Target, a bacterial phosphoesterase: MSDASLVIGLISDTHGQVRADVHRALGGVAFILHAGDVCGDEVLMELDLIAPTIAVRGNCDDPDHPRLVRAIERVERGVRIHVSHGHELGVPTVDRLLAAYDADVIVYGHTHRPLFARAGARLVVNPGAAGPRRFDIVPSVARLTIGAGGAVDVELVELSA

Starting nanobody, numbered sequentially along its chain: QVQLVESGGGLVQAGGSLKVSCAASGRDLRIYLTAWFRQAPGKEREFVSGIRDDGRTGYADSVKGRFTISRDNTKNTVSLQMDSLKPEDTAVYYCAARVDELYGTSPLSPALYWGQGTQVTVSS

This is the structural model for those sequences.
Amino acid sequence: MSDASLVIGLISDTHGQVRADVHRALGGVAFILHAGDVCGDEVLMELDLIAPTIAVRGNCDDPDHPRLVRAIERVERGVRIHVSHGHELGVPTVDRLLAAYDADVIVYGHTHRPLFARAGARLVVNPGAAGPRRFDIVPSVARLTIGAGGAVDVELVELSA
Amino acid sequence: QVQLVESGGGLVQAGGSLKVSCAASGRDLRIYLTAWFRQAPGKEREFVSGIRDDGRTGYADSVKGRFTISRDNTKNTVSLQMDSLKPEDTAVYYCAARVDELYGTSPLSPALYWGQGTQVTVSS
């Protein structure tokens, strides 16, 4: 990557659907991290057409799917990133996620509720659910930006109905 | 680099059929994820169908059961057979391709290449 910012797409809980607005919302990202409950090969195909996609297994996913892993561990510009679905913790709270995983950015899904929480220099992120609308929660994705020197920012991007 | 040229668009009556084709030059489509997108006036470009390097296919819900994607390796083309056409299928259809990764384990992905598009118009 250049000395410009690295932008990573965060998406979760697609449940078999990629809304057309995802192509706009994640346009231009370097790659996509999917926090689980992918629920279909067509989802991975569509996301791969936006950017290279790495995905974790959620509770609705085939446990033997060859592209889905239990967790993603990456280092980008010195920033340690963990992705897992969160169902492995039962109810994934911020405190449980921070206790379970030793990373600078912890990305999870499962609850379908967007969440951005800072604990010192550490960040816990749920991008929300990108699939079918649930209750009054607007579907969403997130854009994670890592600047030169490792500064981290996250932006929620709501998807049109 | 791969160059993509779409053909086969035209005017067709509702309920009719049409086949659009995407011819590639420069590279063999057998190693590509190749897809059709479409864009109607005033709307965002949307995914229609894709075919992976290993031949697995995928379809948007709106076209499942009506459209069929296929690849002809001898002609280096990917085609979309469109049956039971509706006026809402009216759009410019674009071919797009990217070298396919079998399991997404590589951080290297080539650019996404686009054709110029071919107009499909379905009259009522």

The site centers on a target helix bearing greasy Met45 and Leu49 beside acidic Glu46 and Asp48, with loop residues Pro52 and Arg67 nearby. The nanobody covers it with its three CDR loops and framework residues Phe37 and Phe47. All structures and binding effects here are computed, never measured.

Each round changes nanobody residues in the working design, the best so far. Changes carry forward only where stated.

## Round 1

Arg52, in CDR2, packs against target Met45 and forms a salt bridge with Asp48, though near like-charged Arg67. Thr57 grazes Met45. Do Arg52 to Ser and Thr57 to Val strengthen or weaken binding?

Prediction: They weaken it greatly. The nanobody shifts, and both new residues only brush Met45. Serine is probably too short to replace arginine's grip on Asp48.

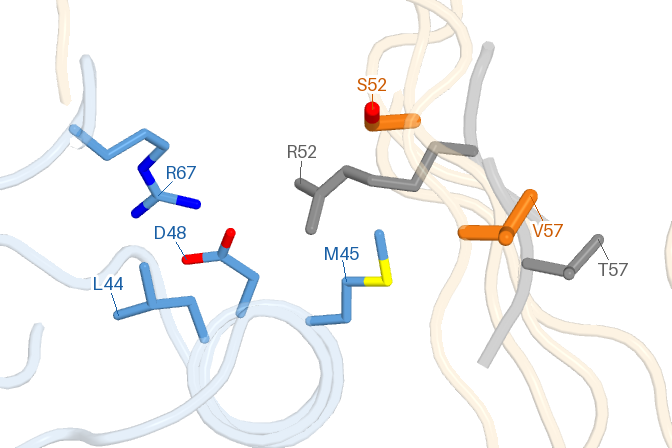
Arg52 to Ser and Thr57 to Val near target Met45 and Asp48, with old side chains gray, new ones orange and target residues blue. Only one of the repeated predictions is pictured each time, with dashes for its possible hydrogen bonds; only those that persist from model to model count as bonds in the text.

## Round 2

Arg52 pairs with target Asp48, while Gly104, in CDR3, skims target Ile54. Are Arg52 to Met and Gly104 to Ser a help, a hindrance or neither?

Prediction: A major hindrance. No reliable binding arrangement emerges. Methionine is long but cannot form a salt bridge, which may matter.

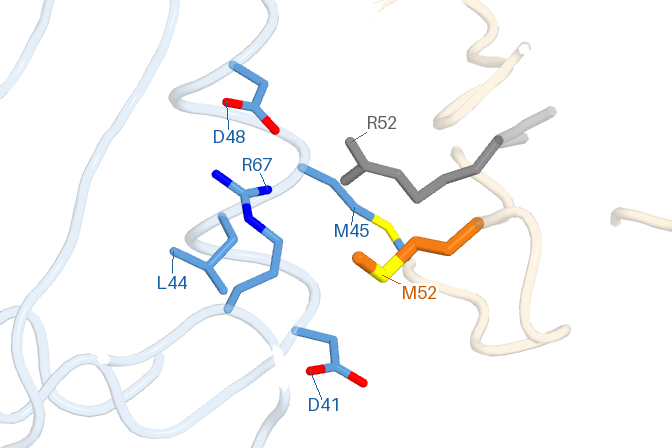
Arg52 to Met near target Met45, Asp48 and Arg67.

## Round 3

Beside the Arg52 salt bridge, CDR2's Gly58 lightly touches target Glu42 and Met45. Do Arg52 to Phe and Gly58 to Arg favor or disfavor binding?

Prediction: They strongly disfavor it, leaving the placement uncertain. Phenylalanine offers Asp48 no hydrogen bond, and arginine may crowd the helix.

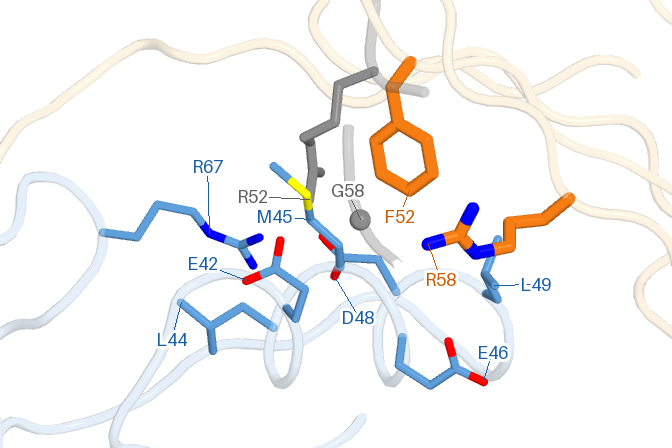
Arg52 to Phe and Gly58 to Arg near target Glu42, Met45 and Asp48.

## Round 4

Arg52 holds target Asp48's side chain, and CDR3's Arg98 hydrogen-bonds to its backbone. Do Arg52 to Asn and Arg98 to Tyr affect binding at all?

Prediction: Yes, they weaken it severely. No dependable complex forms, perhaps because both links to Asp48 are disturbed together.

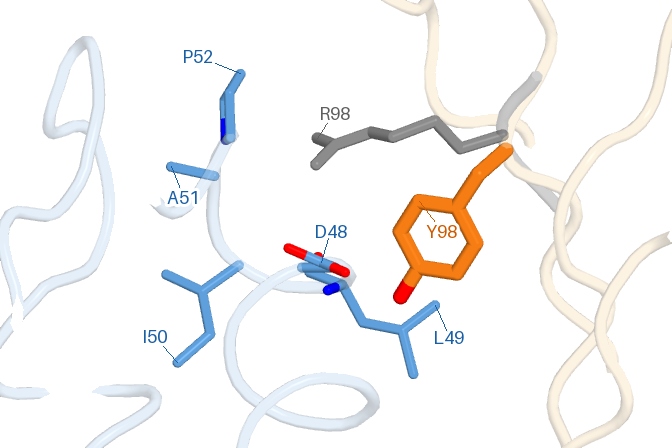
Arg98 to Tyr, overlaid on the earlier pose, near target Asp48 and Pro52.

## Round 5

In CDR3, Tyr103 rests against target Arg67 and Gly104 skims Ile54. Do Tyr103 to Phe and Gly104 to Lys strengthen or weaken binding?

Prediction: Neither; binding stays about the same. Phe103 has no lasting contact and Lys104 just brushes target Pro52, suggesting that Tyr103's contact is dispensable.

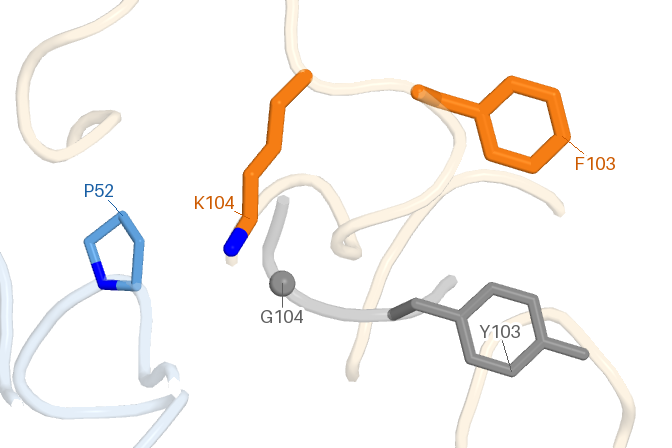
Tyr103 to Phe and Gly104 to Lys near target Pro52, with the old binder overlaid on the new pose.

## Round 6

Leu33, in CDR1, nestles against target Met45, Asp48 and Leu49, while Arg98 bonds to Asp48's backbone. Are Leu33 to Val and Arg98 to Tyr a help or a hindrance?

Prediction: A serious hindrance. The nanobody finds no convincing position, and either change could be responsible.

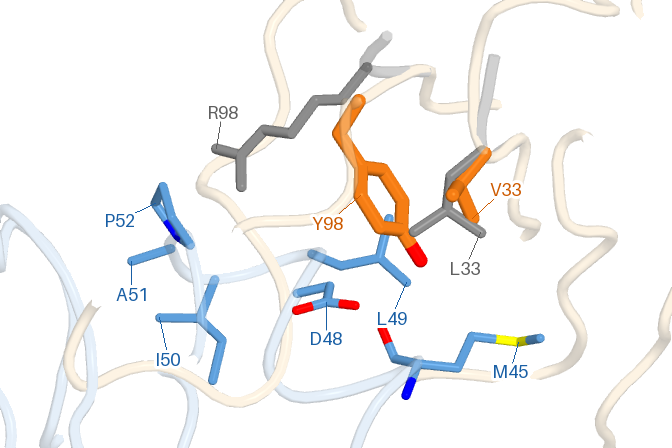
Leu33 to Val and Arg98 to Tyr, overlaid on the earlier pose, near target Asp48 and Leu49.

## Round 7

Leu33 spans target Met45, Asp48 and Leu49, and Tyr103 meets Arg67. Do Leu33 to Val and Tyr103 to Arg favor or disfavor binding?

Prediction: They disfavor it heavily. Val33 misses Met45, Arg103 finds no stable partner, and the shifted nanobody loses Arg98's hydrogen bond. Valine seems too short for this patch.

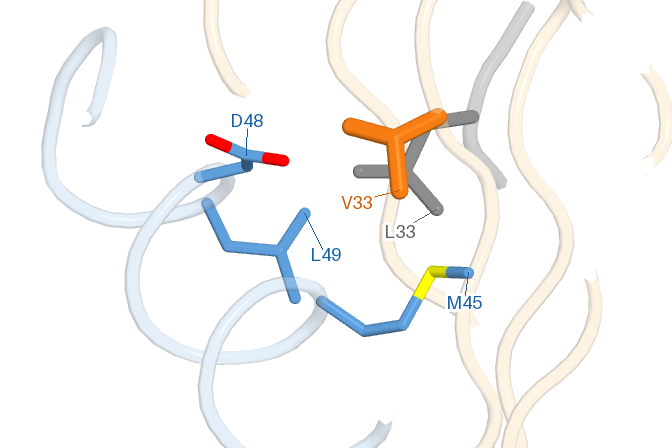
Leu33 to Val near target Met45, Asp48 and Leu49.

## Round 8

CDR2's Ile51 grazes target Met45, and CDR3's Leu112 grazes target Leu49. Do Ile51 to Val and Leu112 to Asp do anything to binding?

Prediction: Yes, they weaken it sharply, with no credible pose. Placing a charge beside greasy Leu49 is a plausible cost.

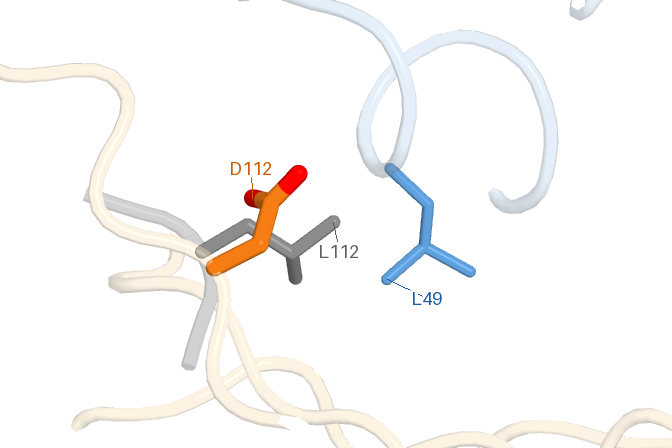
Leu112 to Asp near target Leu49.

## Round 9

Leu33 and Arg52 both contact target Met45 and Asp48. Do Leu33 to Phe and Arg52 to Leu strengthen or weaken binding?

Prediction: They weaken it greatly, and the docking becomes unclear. The ring may be too bulky, while leucine cannot hydrogen-bond to Asp48's side chain.

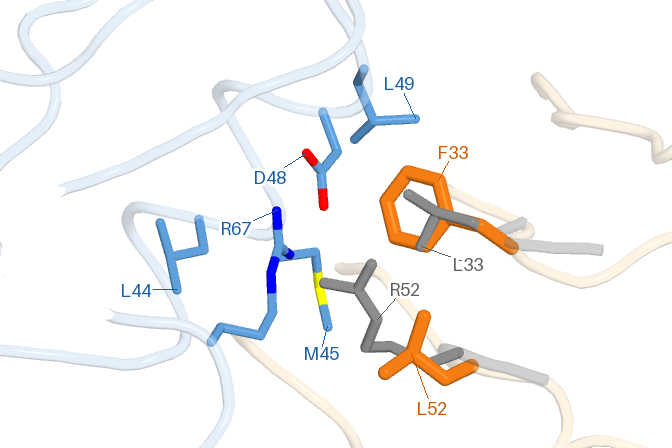
Leu33 to Phe and Arg52 to Leu, overlaid on the earlier pose, near target Met45 and Asp48.

## Round 10

Leu33 lies across the target helix, and CDR2's Arg56 brushes target Asp41 and Met45. Are Leu33 to Pro and Arg56 to Gln a help or a hindrance?

Prediction: A large hindrance. The pose moves, and although Gln56 packs against Met45, Pro33 keeps only Asp48. Losing leucine's hydrophobic contacts probably outweighs the gain.

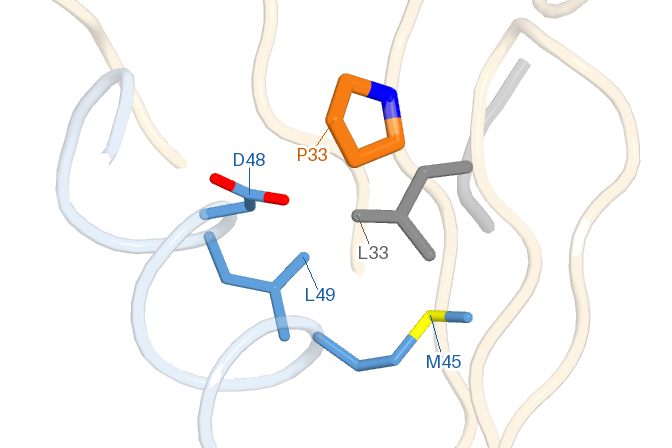
Leu33 to Pro near target Met45, Asp48 and Leu49.

## Round 11

Arg52 and Arg98 hold target Asp48 by side chain and backbone. Do Arg52 to Trp and Arg98 to Asn favor or disfavor binding?

Prediction: They strongly disfavor it. Yet both still hydrogen-bond to Asp48, and Trp52 packs against target Leu44, Met45 and Arg67. The nanobody shifts and its Phe47 leaves target Leu49, but the contacts do not clearly explain so large a loss.

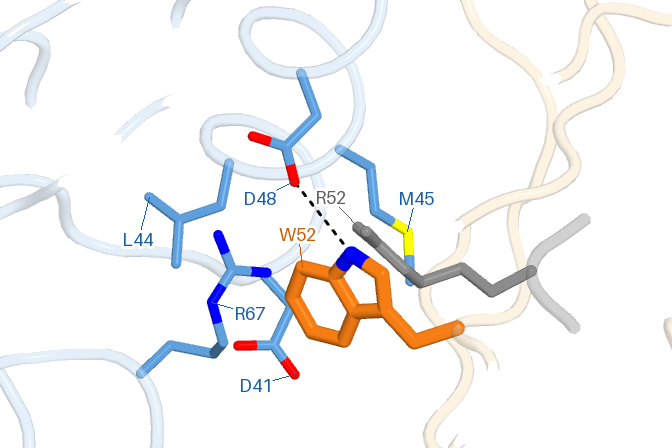
Arg52 to Trp near target Leu44, Met45, Asp48 and Arg67.

## Round 12

Gly50, in CDR2, just reaches target Met45, and Gly104 skims Ile54. Do Gly50 to Tyr and Gly104 to Tyr affect binding at all?

Prediction: Yes, they weaken it severely, leaving no trustworthy placement. Position 104 has already accepted lysine, so crowding at 50 is the likelier cause.

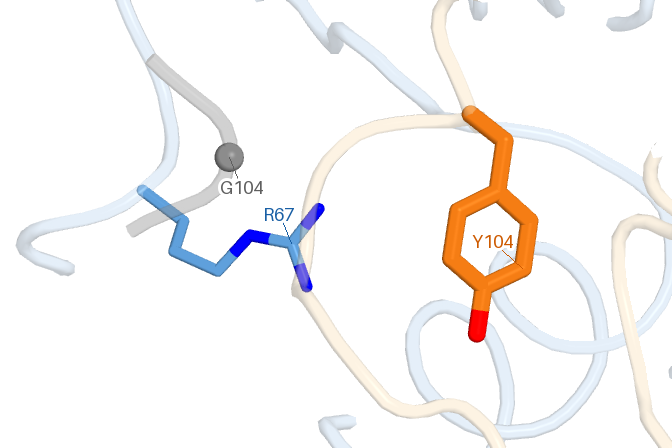
Gly104 to Tyr, overlaid on the earlier pose, near target Arg67.

## Round 13

Arg52 pairs with target Asp48, and Arg56 brushes Asp41 and Met45. Do Arg52 to Asn and Arg56 to Asn strengthen or weaken binding?

Prediction: They weaken it. Both asparagines only graze Met45, and the displaced nanobody loses Arg98's hydrogen bond. Polarity without reach appears insufficient at 52.

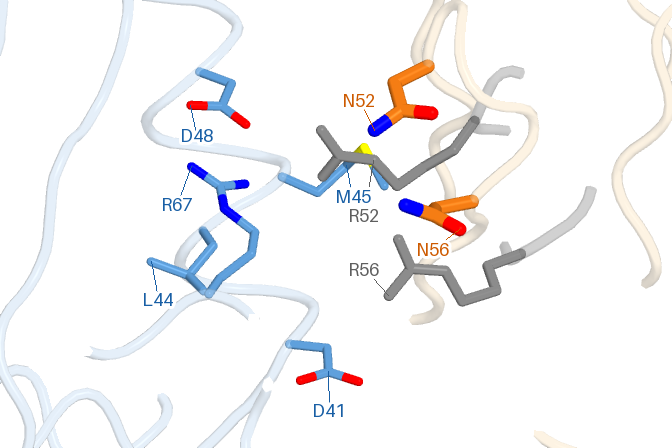
Arg52 to Asn and Arg56 to Asn near target Asp41, Met45 and Asp48.

## Round 14

In CDR3, Gly104 skims target Ile54 and Pro107 has no regular target partner. Are Gly104 to Pro and Pro107 to Lys a help or a hindrance?

Prediction: A help, and both enter the working design. Neither new residue touches the target consistently, so contacts do not explain the gain. Relocating a proline may reshape the loop.

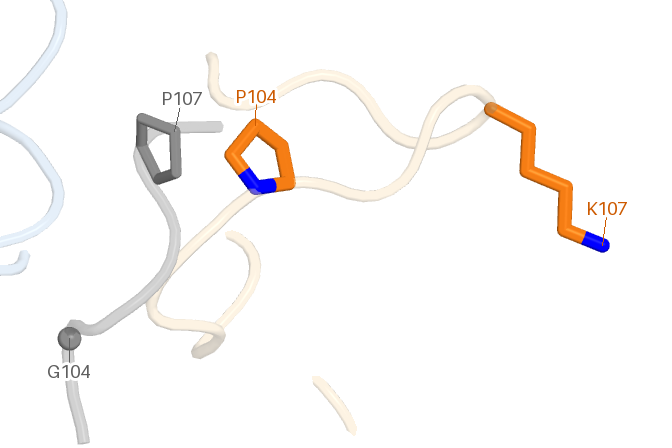
Gly104 to Pro and Pro107 to Lys, with the old binder overlaid on the new pose and no target residue close enough to draw.

## Round 15

Leu33 covers target Met45, Asp48 and Leu49, and Leu112 now also packs against Leu49. Do Leu33 to Pro and Leu112 to Ile favor or disfavor binding?

Prediction: They disfavor it heavily, with no reliable complex. Proline is the likelier culprit, since it covered the helix poorly in round 10.

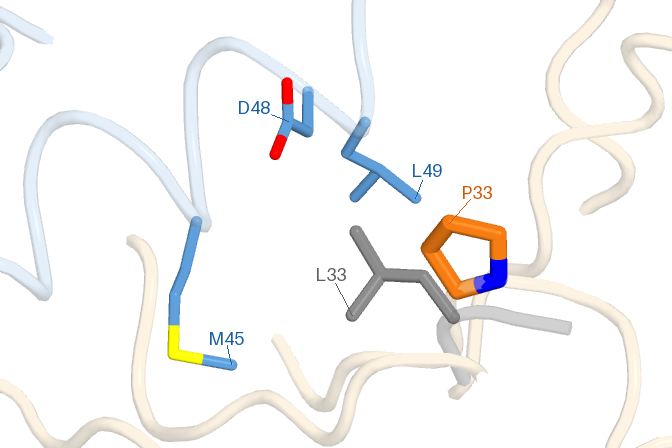
Leu33 to Pro near target Met45, Asp48 and Leu49.

## Round 16

Arg52 still pairs with target Asp48 near like-charged Arg67, and Arg56 grazes Met45. Do Arg52 to Tyr and Arg56 to Lys do anything to binding?

Prediction: Yes, they strengthen it, and both join the working design. Tyr52 packs against Met45 and Asp48 and hydrogen-bonds to Asp48, Arg67 and Met45's backbone. Lys56 forms a salt bridge with target Asp41. Tyrosine's neutral hydroxyl plausibly suits a spot between opposite charges, though either change may contribute.

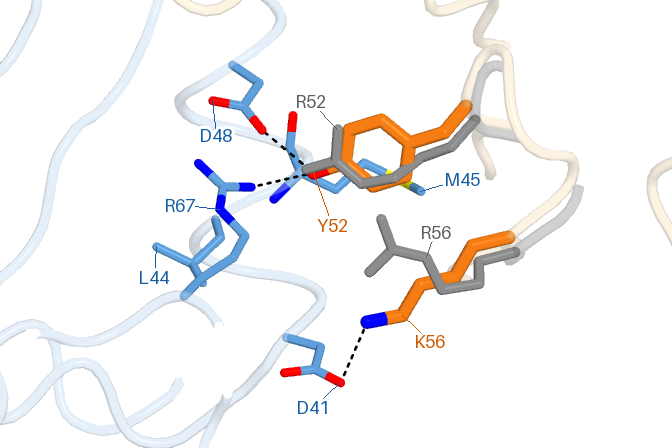
Arg52 to Tyr and Arg56 to Lys near target Asp41, Met45, Asp48 and Arg67.

## Round 17

Tyr52 links target Met45, Asp48 and Arg67, while Tyr103 now has no lasting contact. Do Tyr52 to Ala and Tyr103 to Phe strengthen or weaken binding?

Prediction: They weaken it greatly, and the placement becomes uncertain. Phe103 was tolerated in round 5, which points to the loss of Tyr52's ring and hydroxyl.

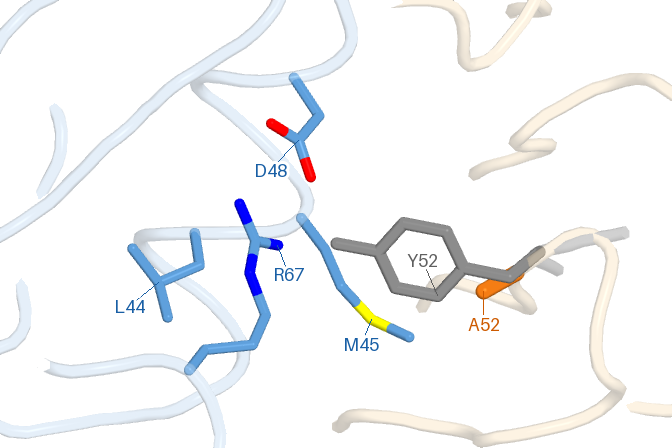
Tyr52 to Ala near target Met45, Asp48 and Arg67.

## Round 18

In CDR3, Ser109 currently lacks a stable contact and Leu112 only brushes target Leu49. Are Ser109 to Pro and Leu112 to Val a help or a hindrance?

Prediction: A help, and both enter the working design. Pro109 packs against target Gly28, and Val112 against Leu49. As the nanobody shifts, its Ala96 gains Leu49, its Ala35 and Phe47 leave it, and Tyr52 loses the bond to Met45's backbone. A stiffer, better-seated CDR3 may explain the gain.

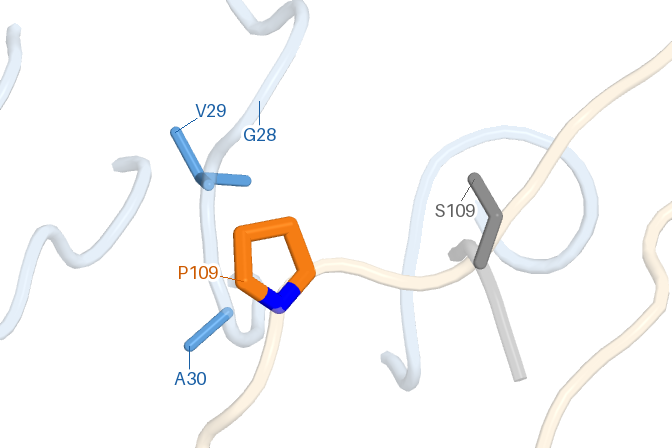
Ser109 to Pro near target Gly28, Val29 and Ala30, with the old binder overlaid on the new pose.

## What the target wants

The best design combines rounds 14, 16 and 18. It has a confidently modelled interface and is predicted to bind far better than the start.

Final nanobody: QVQLVESGGGLVQAGGSLKVSCAASGRDLRIYLTAWFRQAPGKEREFVSGIYDDGKTGYADSVKGRFTISRDNTKNTVSLQMDSLKPEDTAVYYCAARVDELYPTSKLPPAVYWGQGTQVTVSS

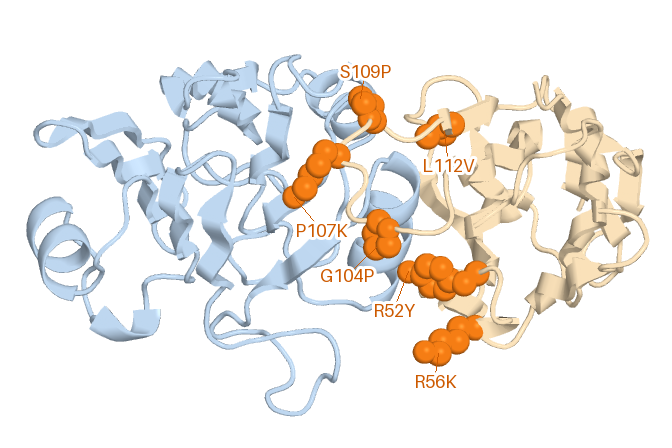
The final complex, with the target pale blue, the binder pale orange and changed side chains as orange spheres.

The predictions favor hydrophobic cover for the target helix. Nanobody Leu33 and Phe47 meet target Met45, while Leu33, Phe37, Ala96 and Val112 surround target Leu49. Target Asp48 is best served by Tyr52, which also hydrogen-bonds to target Arg67, and by Arg98 at its backbone.

At the rim, the final model places nanobody Pro109 on target Gly28 and Lys107 in a salt bridge with target Glu76. Nanobody positions 103 and 104 appear more forgiving.

Because changes came in pairs, individual effects remain inferences. The predictions argue against replacing Leu33 or Arg98, short or purely hydrophobic side chains at 52, bulk at 50 and negative charge at 112.